The target is an IS110 family transposase from Rubinisphaera sp. JC750.

Target sequence: MSFYFGIDVSKRTLHLANPKAFLKEFENSPSGRQKLTQHLKKLKPQLVVLEASGGYERSISEALQEAGLPVHVAQPSSVRYFARSLKVLAKTDRIDAQVIARFAAATNPAPSEKTPENVKKLRALCDRREQIVGDRVRESNRLEACSAPDIAADLRDSIARLKQVEKDLDKRIASLREADAELSQKASKLLAQIGVGEKTTNILLAHLPELGRLQRGPIAALAGLAPHPRESGNWVGKRRI

Starting binder: MEEEEEEELDFEEKEELAAKLLKQAIITFKEVEEGKEENPEEVFKTLEERLEMMKEIVGEDNVYTRIFSKLLRVHIYN

Modelled complex:
């Protein structure tokens, strides 16, 4: 009986397997993730592995971790290298899930750490700010097309209130960063050592866990952004962008 | 797919290219924030074209694409 499981994650579906076989498909929706989580709890897994999938893995990996399950989110290159060693030629979601389960059993990687609570809060604040900007842009477009002076005044008032909400969100983001030592240290690296601005810093900090799953060390992945004169303009050995 | 390198990038190479494009865009956004660019509309048009290229390389939902898109919107609608 196997205690190792793999999950193939896509935008709409989750495929669960053990090393021997595909087991079950679930929707990548709140209800489907809950069903998969409850299903896995009954199986008492030693380890569940899923592959980073451009962010679609975030909700299910967090749900499994919150349920107390041992979850590892693998870098795609690690799984792909392992799959090549097995000479797996057919590629379907069910086969991919089984390959991930075999990777879990063969390598037994340490469970991934939970996303820090303050990173989750930062993401939520950044997402809300983006929503408010979208609302403001729509109101600005309406104002540009508006010929009725009293309605134009209403639109200007609405835009001003939305701008104030944006400023308030910026203050809340800054306060969250300052109150958290790890976020503050990472922000200082981005702002001072790499030299990116505040808005860029906030977006990068909110997505560092996902970046780290794709490359070793999320801040190290950005190290080539530092403003120093010796790094300019080299495309050697790669396609031109 | 991965058995040949006929100028077609494998997944890891696509991810490295997307990361490079994002890094270059971040440098450009920094220069715009510092007021060193008097023609930001033209710069944003170029960045929009690079965002479309990134979508083709790694897809709309890839983390590099999502970050690039968020940064572009934040700077355009500042």
């Amino acid at each position: 009986m196997s205690f190792y499981f793999g999950i193939d994650v896509s935008k709409r579906t989750l495929h669960l397997a053990n090393p021997k076989a595909f087991l079950k498909e679930f929707e990548n929706s709140p209800s489907g993730r809950q069903k998969l989580t409850q299903h896995l709890k009954k199986l008492k897994p030693q380890l569940v592995v899923l592959e980073a999938s451009g962010g679609y893995e975030r909700s299910i990996s967090e749900a499994l971790q919150e349920a107390g399950l041992p979850v590892h989110v693998a870098q795609p290159s690690s799984v792909r290298y392992f799959a090549r060693s097995l000479k797996v030629l057919a590629k379907t979601d069910r086969i991919d899930a089984q390959v991930i389960a075999r990777f879990a059993a063969a390598t037994n990687p340490a469970p991934s750490e939970k996303t820090p609570e303050n990173v989750k809060k930062l993401r939520a604040l950044c997402d809300r700010r983006e929503q408010i900007v979208g609302d403001r842009v729509r109101e600005s477009n309406r104002l540009e097309a508006c010929s009725a002076p009293d309605i134009a005044a209403d639109l200007r008032d609405s835009i001003a209130r939305l701008k104030q909400v944006e400023k308030d969100l910026d203050k809340r983001i800054a306060s969250l960063r300052e109150a958290d030592a790890e976020l503050s240290q990472k922000a200082s690296k981005l702002l001072a050592q790499i030299g990116v601005g505040e808005k860029t810093t906030n977006i990068l900090l909110a997505h560092l866990p996902e970046l780290g799953r794709l490359q070793r060390g999320p801040i190290a992945a950005l190290a080539g952004l530092a403003p120093h004169p010796r790094e300019s303009g080299n495309w050697v050995g790669k396609r031109r962008i | 797919m991965e058995e040949e390198e006929e100028e077609e990038l494998d997944f890891e190479e696509k991810e490295e290219l997307a990361a490079k494009l994002l890094k270059q865009a971040i440098i450009t956004f920094k220069e715009v924030e510092e007021g060193k660019e008097e023609n930001p509309e033209e710069v944003f048009k170029t960045l929009e074209e690079r965002l479309e290229m990134m979508k083709e390389i790694v897809g709309e939902d890839n983390v590099y694409t999502r970050i690039f898109s968020k940064l572009l919107r934040v700077h355009i609608y500042n």

All structures and binding effects described here are predicted by computation, not measured in a laboratory.

## Candidate 1

Problem: What does K20L/D61V do to the starting binder?

Solution: Predicted affinity falls sharply, and the start remains the current lead. K20, in helix 1, rests against target W235, while loop residue D61 grazes target G54. The candidate has no reliable pose to explain the loss.

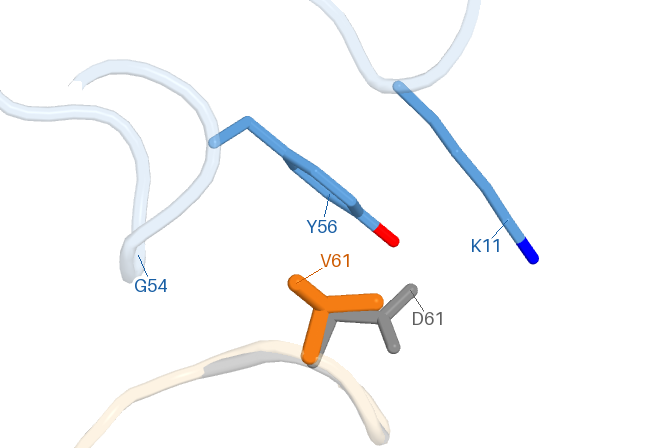
D61V overlaid on the earlier pose near target K11, G54 and Y56, with the old side chain gray, the new orange and target residues blue. These views use one predicted model apiece and draw its polar contacts as dashes; the description keeps to bonds found in a majority of the models.

## Candidate 2

Problem: How does V63K/Y77N, in helix 3, compare?

Solution: Predicted affinity rises, making this the current lead. V63 lay against target E210 and L214; K63 reaches target L208 and forms a salt bridge with E210, a plausible source of the gain. N77 keeps the tyrosine's contacts with target V133, R136 and V137.

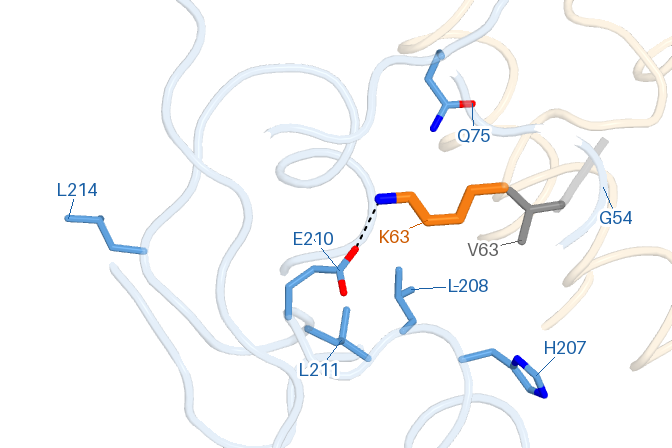
V63K among target H207, L208, E210 and L214.

## Candidate 3

Problem: What comes of adding I27L/D61N?

Solution: The pair is predicted to be helpful and is carried forward. L27 gains a hydrophobic contact with target L225. Neutral N61 settles against target G55 and Y56, hydrogen-bonding to the G55 backbone. As the pose shifts, binder F11 and E12 also engage target A52, P76 and S77.

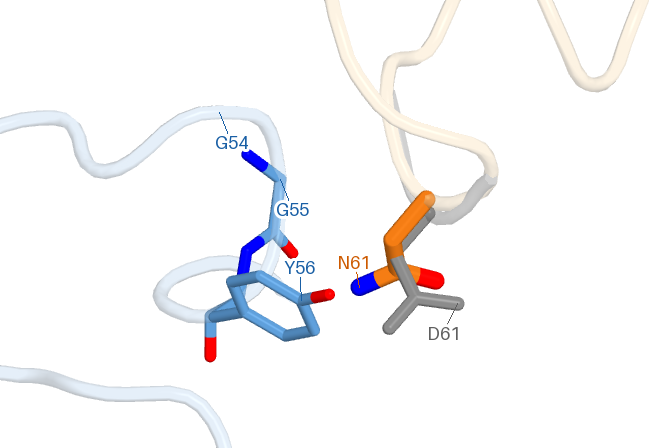
D61N near target G54, G55 and Y56, with the old binder overlaid on the new pose.

## Candidate 4

Problem: How does E16V/L22D/K23A, in helix 1, fare?

Solution: Predicted affinity drops steeply. In the current lead, E16 touches target P218, L22 brushes target L208, and K23 lies against target L222 and L225. No dependable pose emerges, but adding an acid and trimming a side chain may suit these leucines poorly.

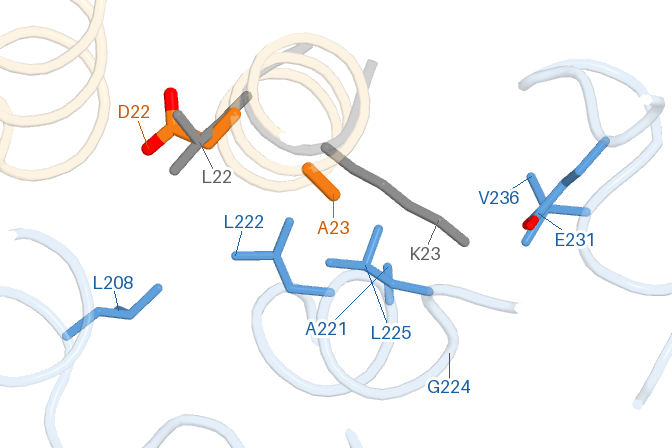
K23A and L22D overlaid on the earlier pose near target L208, L222 and L225.

## Candidate 5

Problem: What is the effect of E33H/L71Q/R73H?

Solution: It is predicted to be very harmful. The binder loses E33's hydrogen bonds to target G197 and T200, L71's packing against target T200 and I203, and R73's salt bridge to target E130. It docks differently, with H33 and Q71 at target I194.

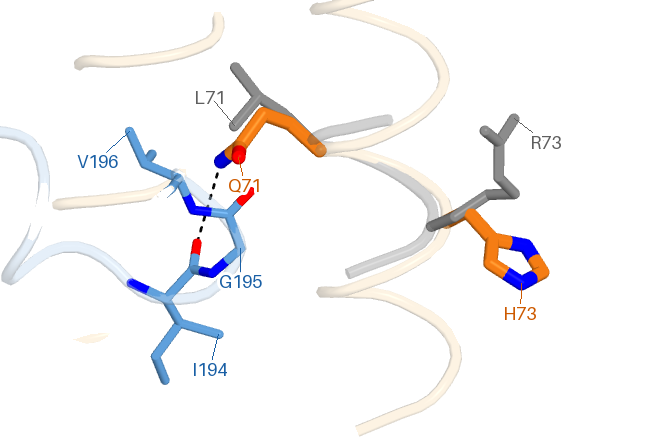
L71Q and R73H with target I194, G195 and V196, the old binder overlaid on the new pose.

## Candidate 6

Problem: What happens with E16A/E33Q?

Solution: Predicted affinity falls. A16 no longer reaches target P218, and Q33 only skims target V196 and G197. Glutamine has glutamate's shape yet loses both hydrogen bonds, suggesting that the carboxylate matters, though A16 may share the blame.

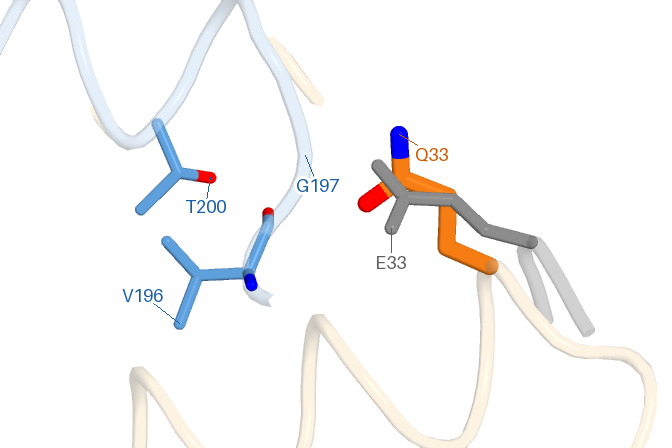
E33Q beside target V196, G197 and T200.

## Candidate 7

Problem: Where does E4D/E12L/E16D leave the binder?

Solution: Predicted affinity declines. D4 gains a salt bridge to target R84, but L12 trades a hydrogen bond with target S77 for contact with target Y81, and the shorter D16 leaves target P218. The shift also breaks binder N61's bond to target G55.

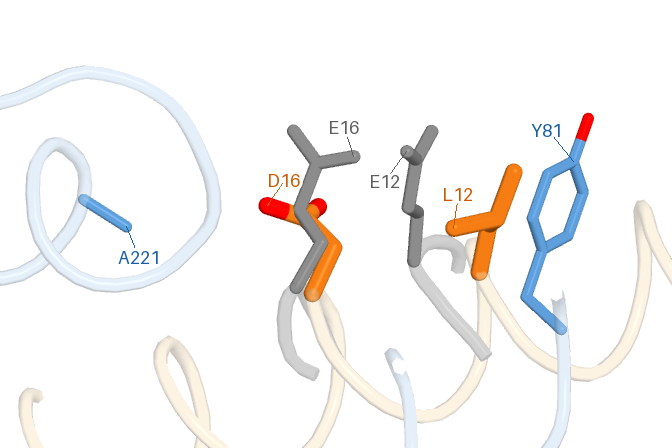
E12L and E16D near target Y81 and A221, with the old binder overlaid on the new pose.

## Candidate 8

Problem: What does E15D/L22K change?

Solution: Predicted affinity plunges, and no trustworthy pose is found. E15 had rested on target P218, with L22 just reaching target L208. Both charges have now accompanied large losses at position 22, hinting that it needs a nonpolar residue, although neither is tested alone.

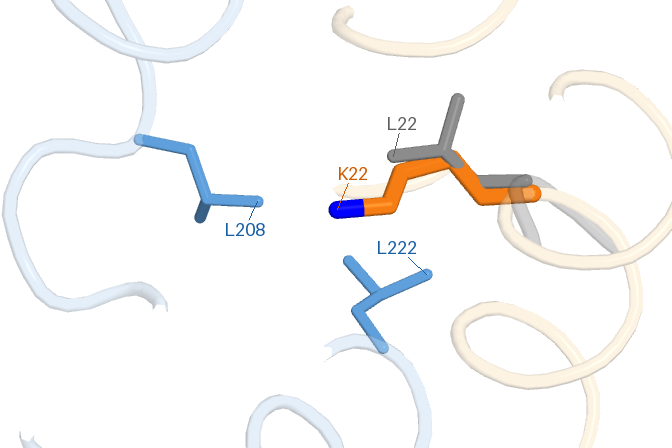
L22K overlaid on the earlier pose near target L208 and L222.

## Candidate 9

Problem: How does helix 3 respond to K63G/R73K?

Solution: The pair is predicted to be strongly harmful. K73 preserves the salt bridge to target E130, so suspicion falls on G63. It gives up target L208 and E210 for a backbone bond to target Q75, and glycine may also loosen the helix.

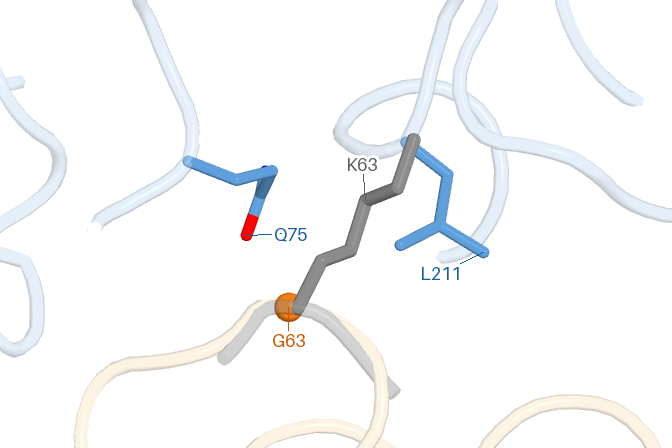
K63G near target Q75 and L211, with the old binder overlaid on the new pose.

## Candidate 10

Problem: What follows from L17V/I67V/N78G?

Solution: Predicted affinity rises, and this becomes the current lead. Position 17 stays off the interface. V67 keeps target H207 but releases target L208, which binder Y64 picks up. N78 scarcely reached target K199, whereas G78 bonds through its backbone to target R129 and K199, perhaps aided by glycine's flexibility.

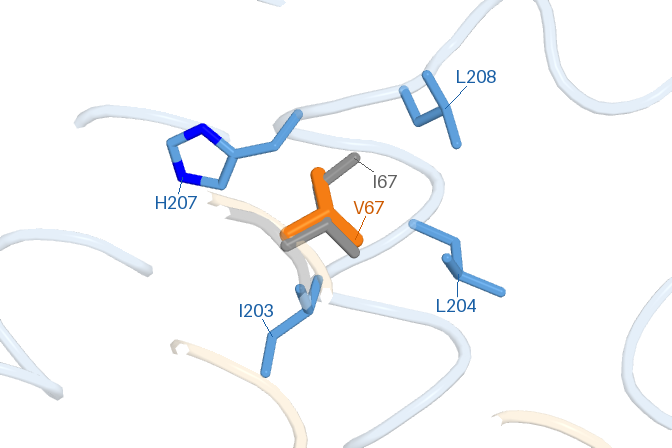
I67V beside target I203, L204, H207 and L208.

## Candidate 11

Problem: What is the result of K70F/G78Q?

Solution: Predicted affinity falls a long way. F70 adds contacts with target C126 and D127, but replaces a salt bridge to target E130 with a nonpolar ring beside acids, probably a poor trade. Q78 loses the backbone bonds to target R129 and K199.

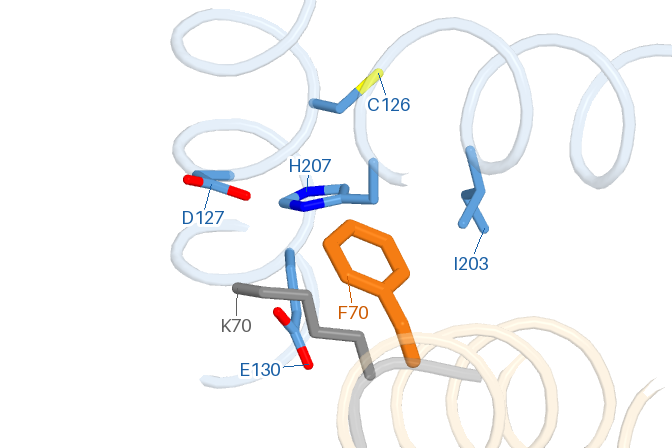
K70F among target C126, D127, E130, I203 and H207.

## Candidate 12

Problem: How does E33K/R73S perform?

Solution: It is predicted to be harmful. Charge-reversed K33 forfeits the hydrogen bonds to target G197 and T200, while short, neutral S73 loses the salt bridge to target E130. Either loss could be responsible.

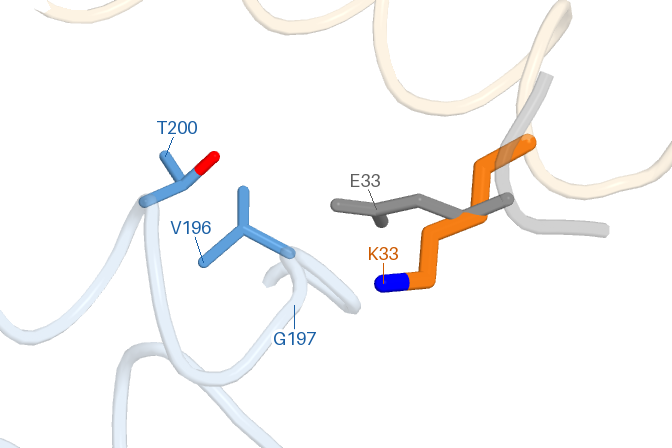
E33K near target V196, G197 and T200.

## Candidate 13

Problem: What about E33F/R50H?

Solution: Predicted affinity goes down. F33 cannot make glutamate's hydrogen bonds and finds no stable partner. H50, in helix 2, gains contact with target I219, but the shift pulls binder N61 and N62 away from target G55 and G54.

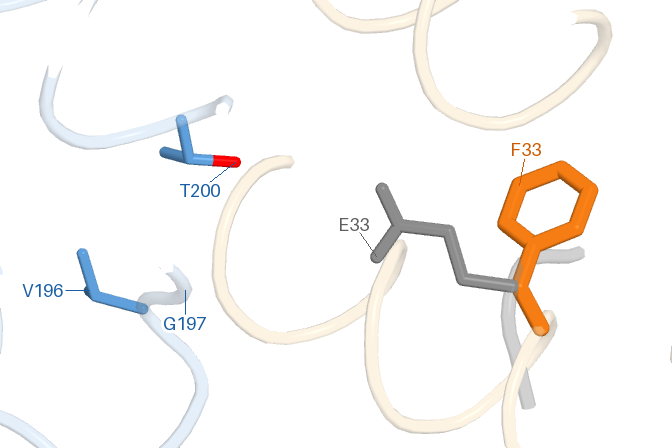
E33F with target V196, G197 and T200.

## Candidate 14

Problem: What does F11H/K30T/K70S bring?

Solution: Predicted affinity weakens. H11 keeps target P76 but loses target A52, and T30 drops the bond to the target I194 backbone. S70 offers target E130 only a hydrogen bond in place of a salt bridge. Binder E12 and E33 also lose their hydrogen bonds.

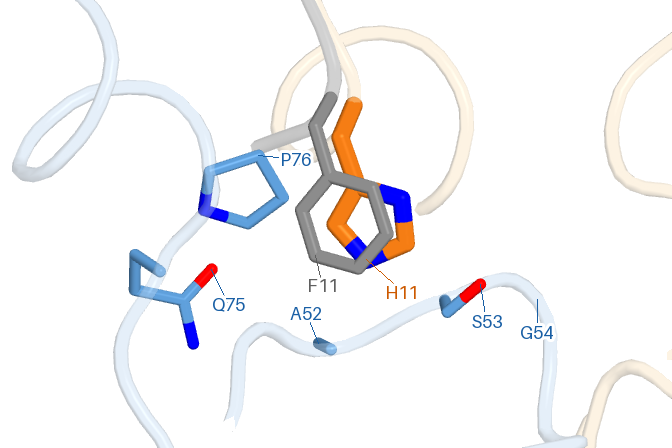
F11H near target A52, Q75 and P76.

## Candidate 15

Problem: How does helix 1 take L21E/Q24K/K30I?

Solution: The set is predicted to be harmless, with no clear gain, so the current lead stays. Positions 21 and 24 have no lasting target contact before or after. I30 loses the bond to target I194 but lies against target G195 and V196, which may compensate.

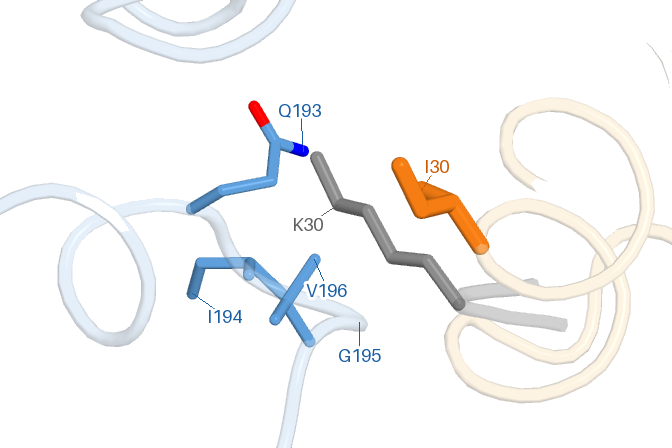
K30I beside target I194, G195 and V196.

## Candidate 16

Problem: What effect has E12M/K30Q/R50Y?

Solution: Predicted affinity falls heavily. Q30 retains the bond to target I194, and position 50 stays out of contact. M12 loses the bond to target S77, and binder F11 leaves target A52 and P76, making this patch a plausible source of the loss.

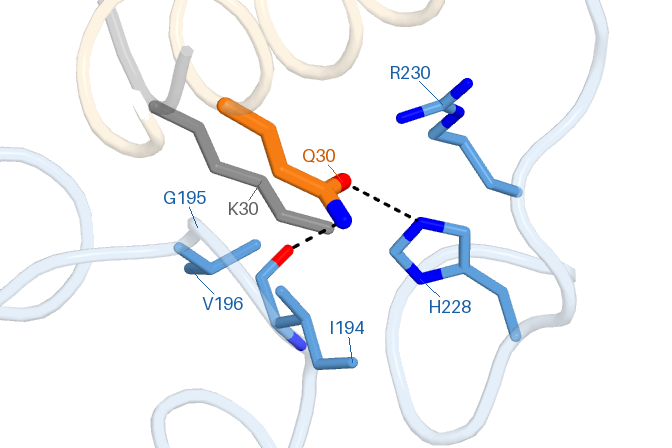
K30Q near target I194, G195 and V196.

## Candidate 17

Problem: What happens with N61Y/Y64W?

Solution: The pair is predicted to be highly harmful. In the current lead, N61 sits against target G55 and Y56 and bonds through its backbone to target R58, while Y64 touches target L208. Larger rings may crowd these sites, but no credible pose is available to show it.

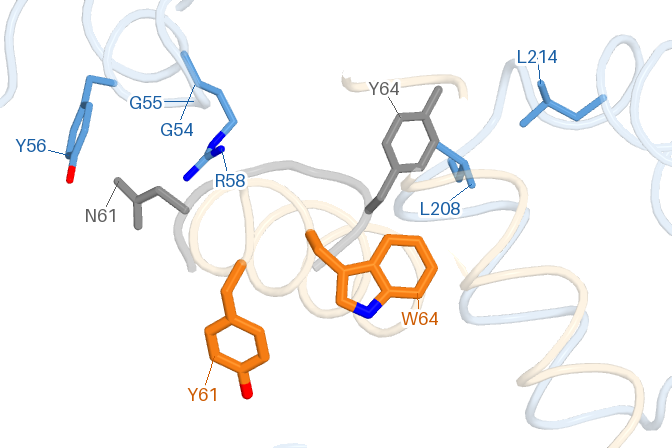
N61Y and Y64W overlaid on the earlier pose near target G55, Y56, R58 and L208.

## What the target favors

The best design is candidate 10, which carries L17V/I27L/D61N/V63K/I67V/Y77N/N78G and has far higher predicted affinity than the start.

Final binder: MEEEEEEELDFEEKEEVAAKLLKQAILTFKEVEEGKEENPEEVFKTLEERLEMMKEIVGENNKYTRVFSKLLRVHING

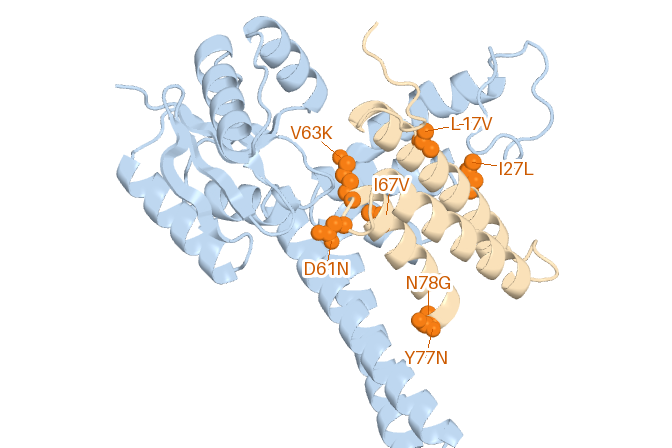
The final complex, with the target pale blue, the binder pale orange and side chains that differ from the start as orange spheres.

Substitutions always came in groups, so each position's role is inferred. The predictions favor a helix 3 with positive side chains facing the target's acids: K63 at target E210, and K70 and R73 at target E130. Between them, the binder's hydrophobic Y64, V67, L71 and V74 cover target L208, H207, T200 and I203.

In helix 1, they favor glutamates at 12 and 33, accepting hydrogen bonds from target S77 and from target G197 and T200, with a nonpolar ring at 11 against target P76. In the binder's loops, they favor a small polar residue at 61, beside target G55 and Y56, and glycine at 78, near target R129 and K199. Binder positions 17, 21, 24 and 30 appear more tolerant.

The predictions argue against replacing the binder's E12 or E33, removing the positive charges at 63, 70 or 73, putting a charge at 22, or placing valine or tyrosine at 61.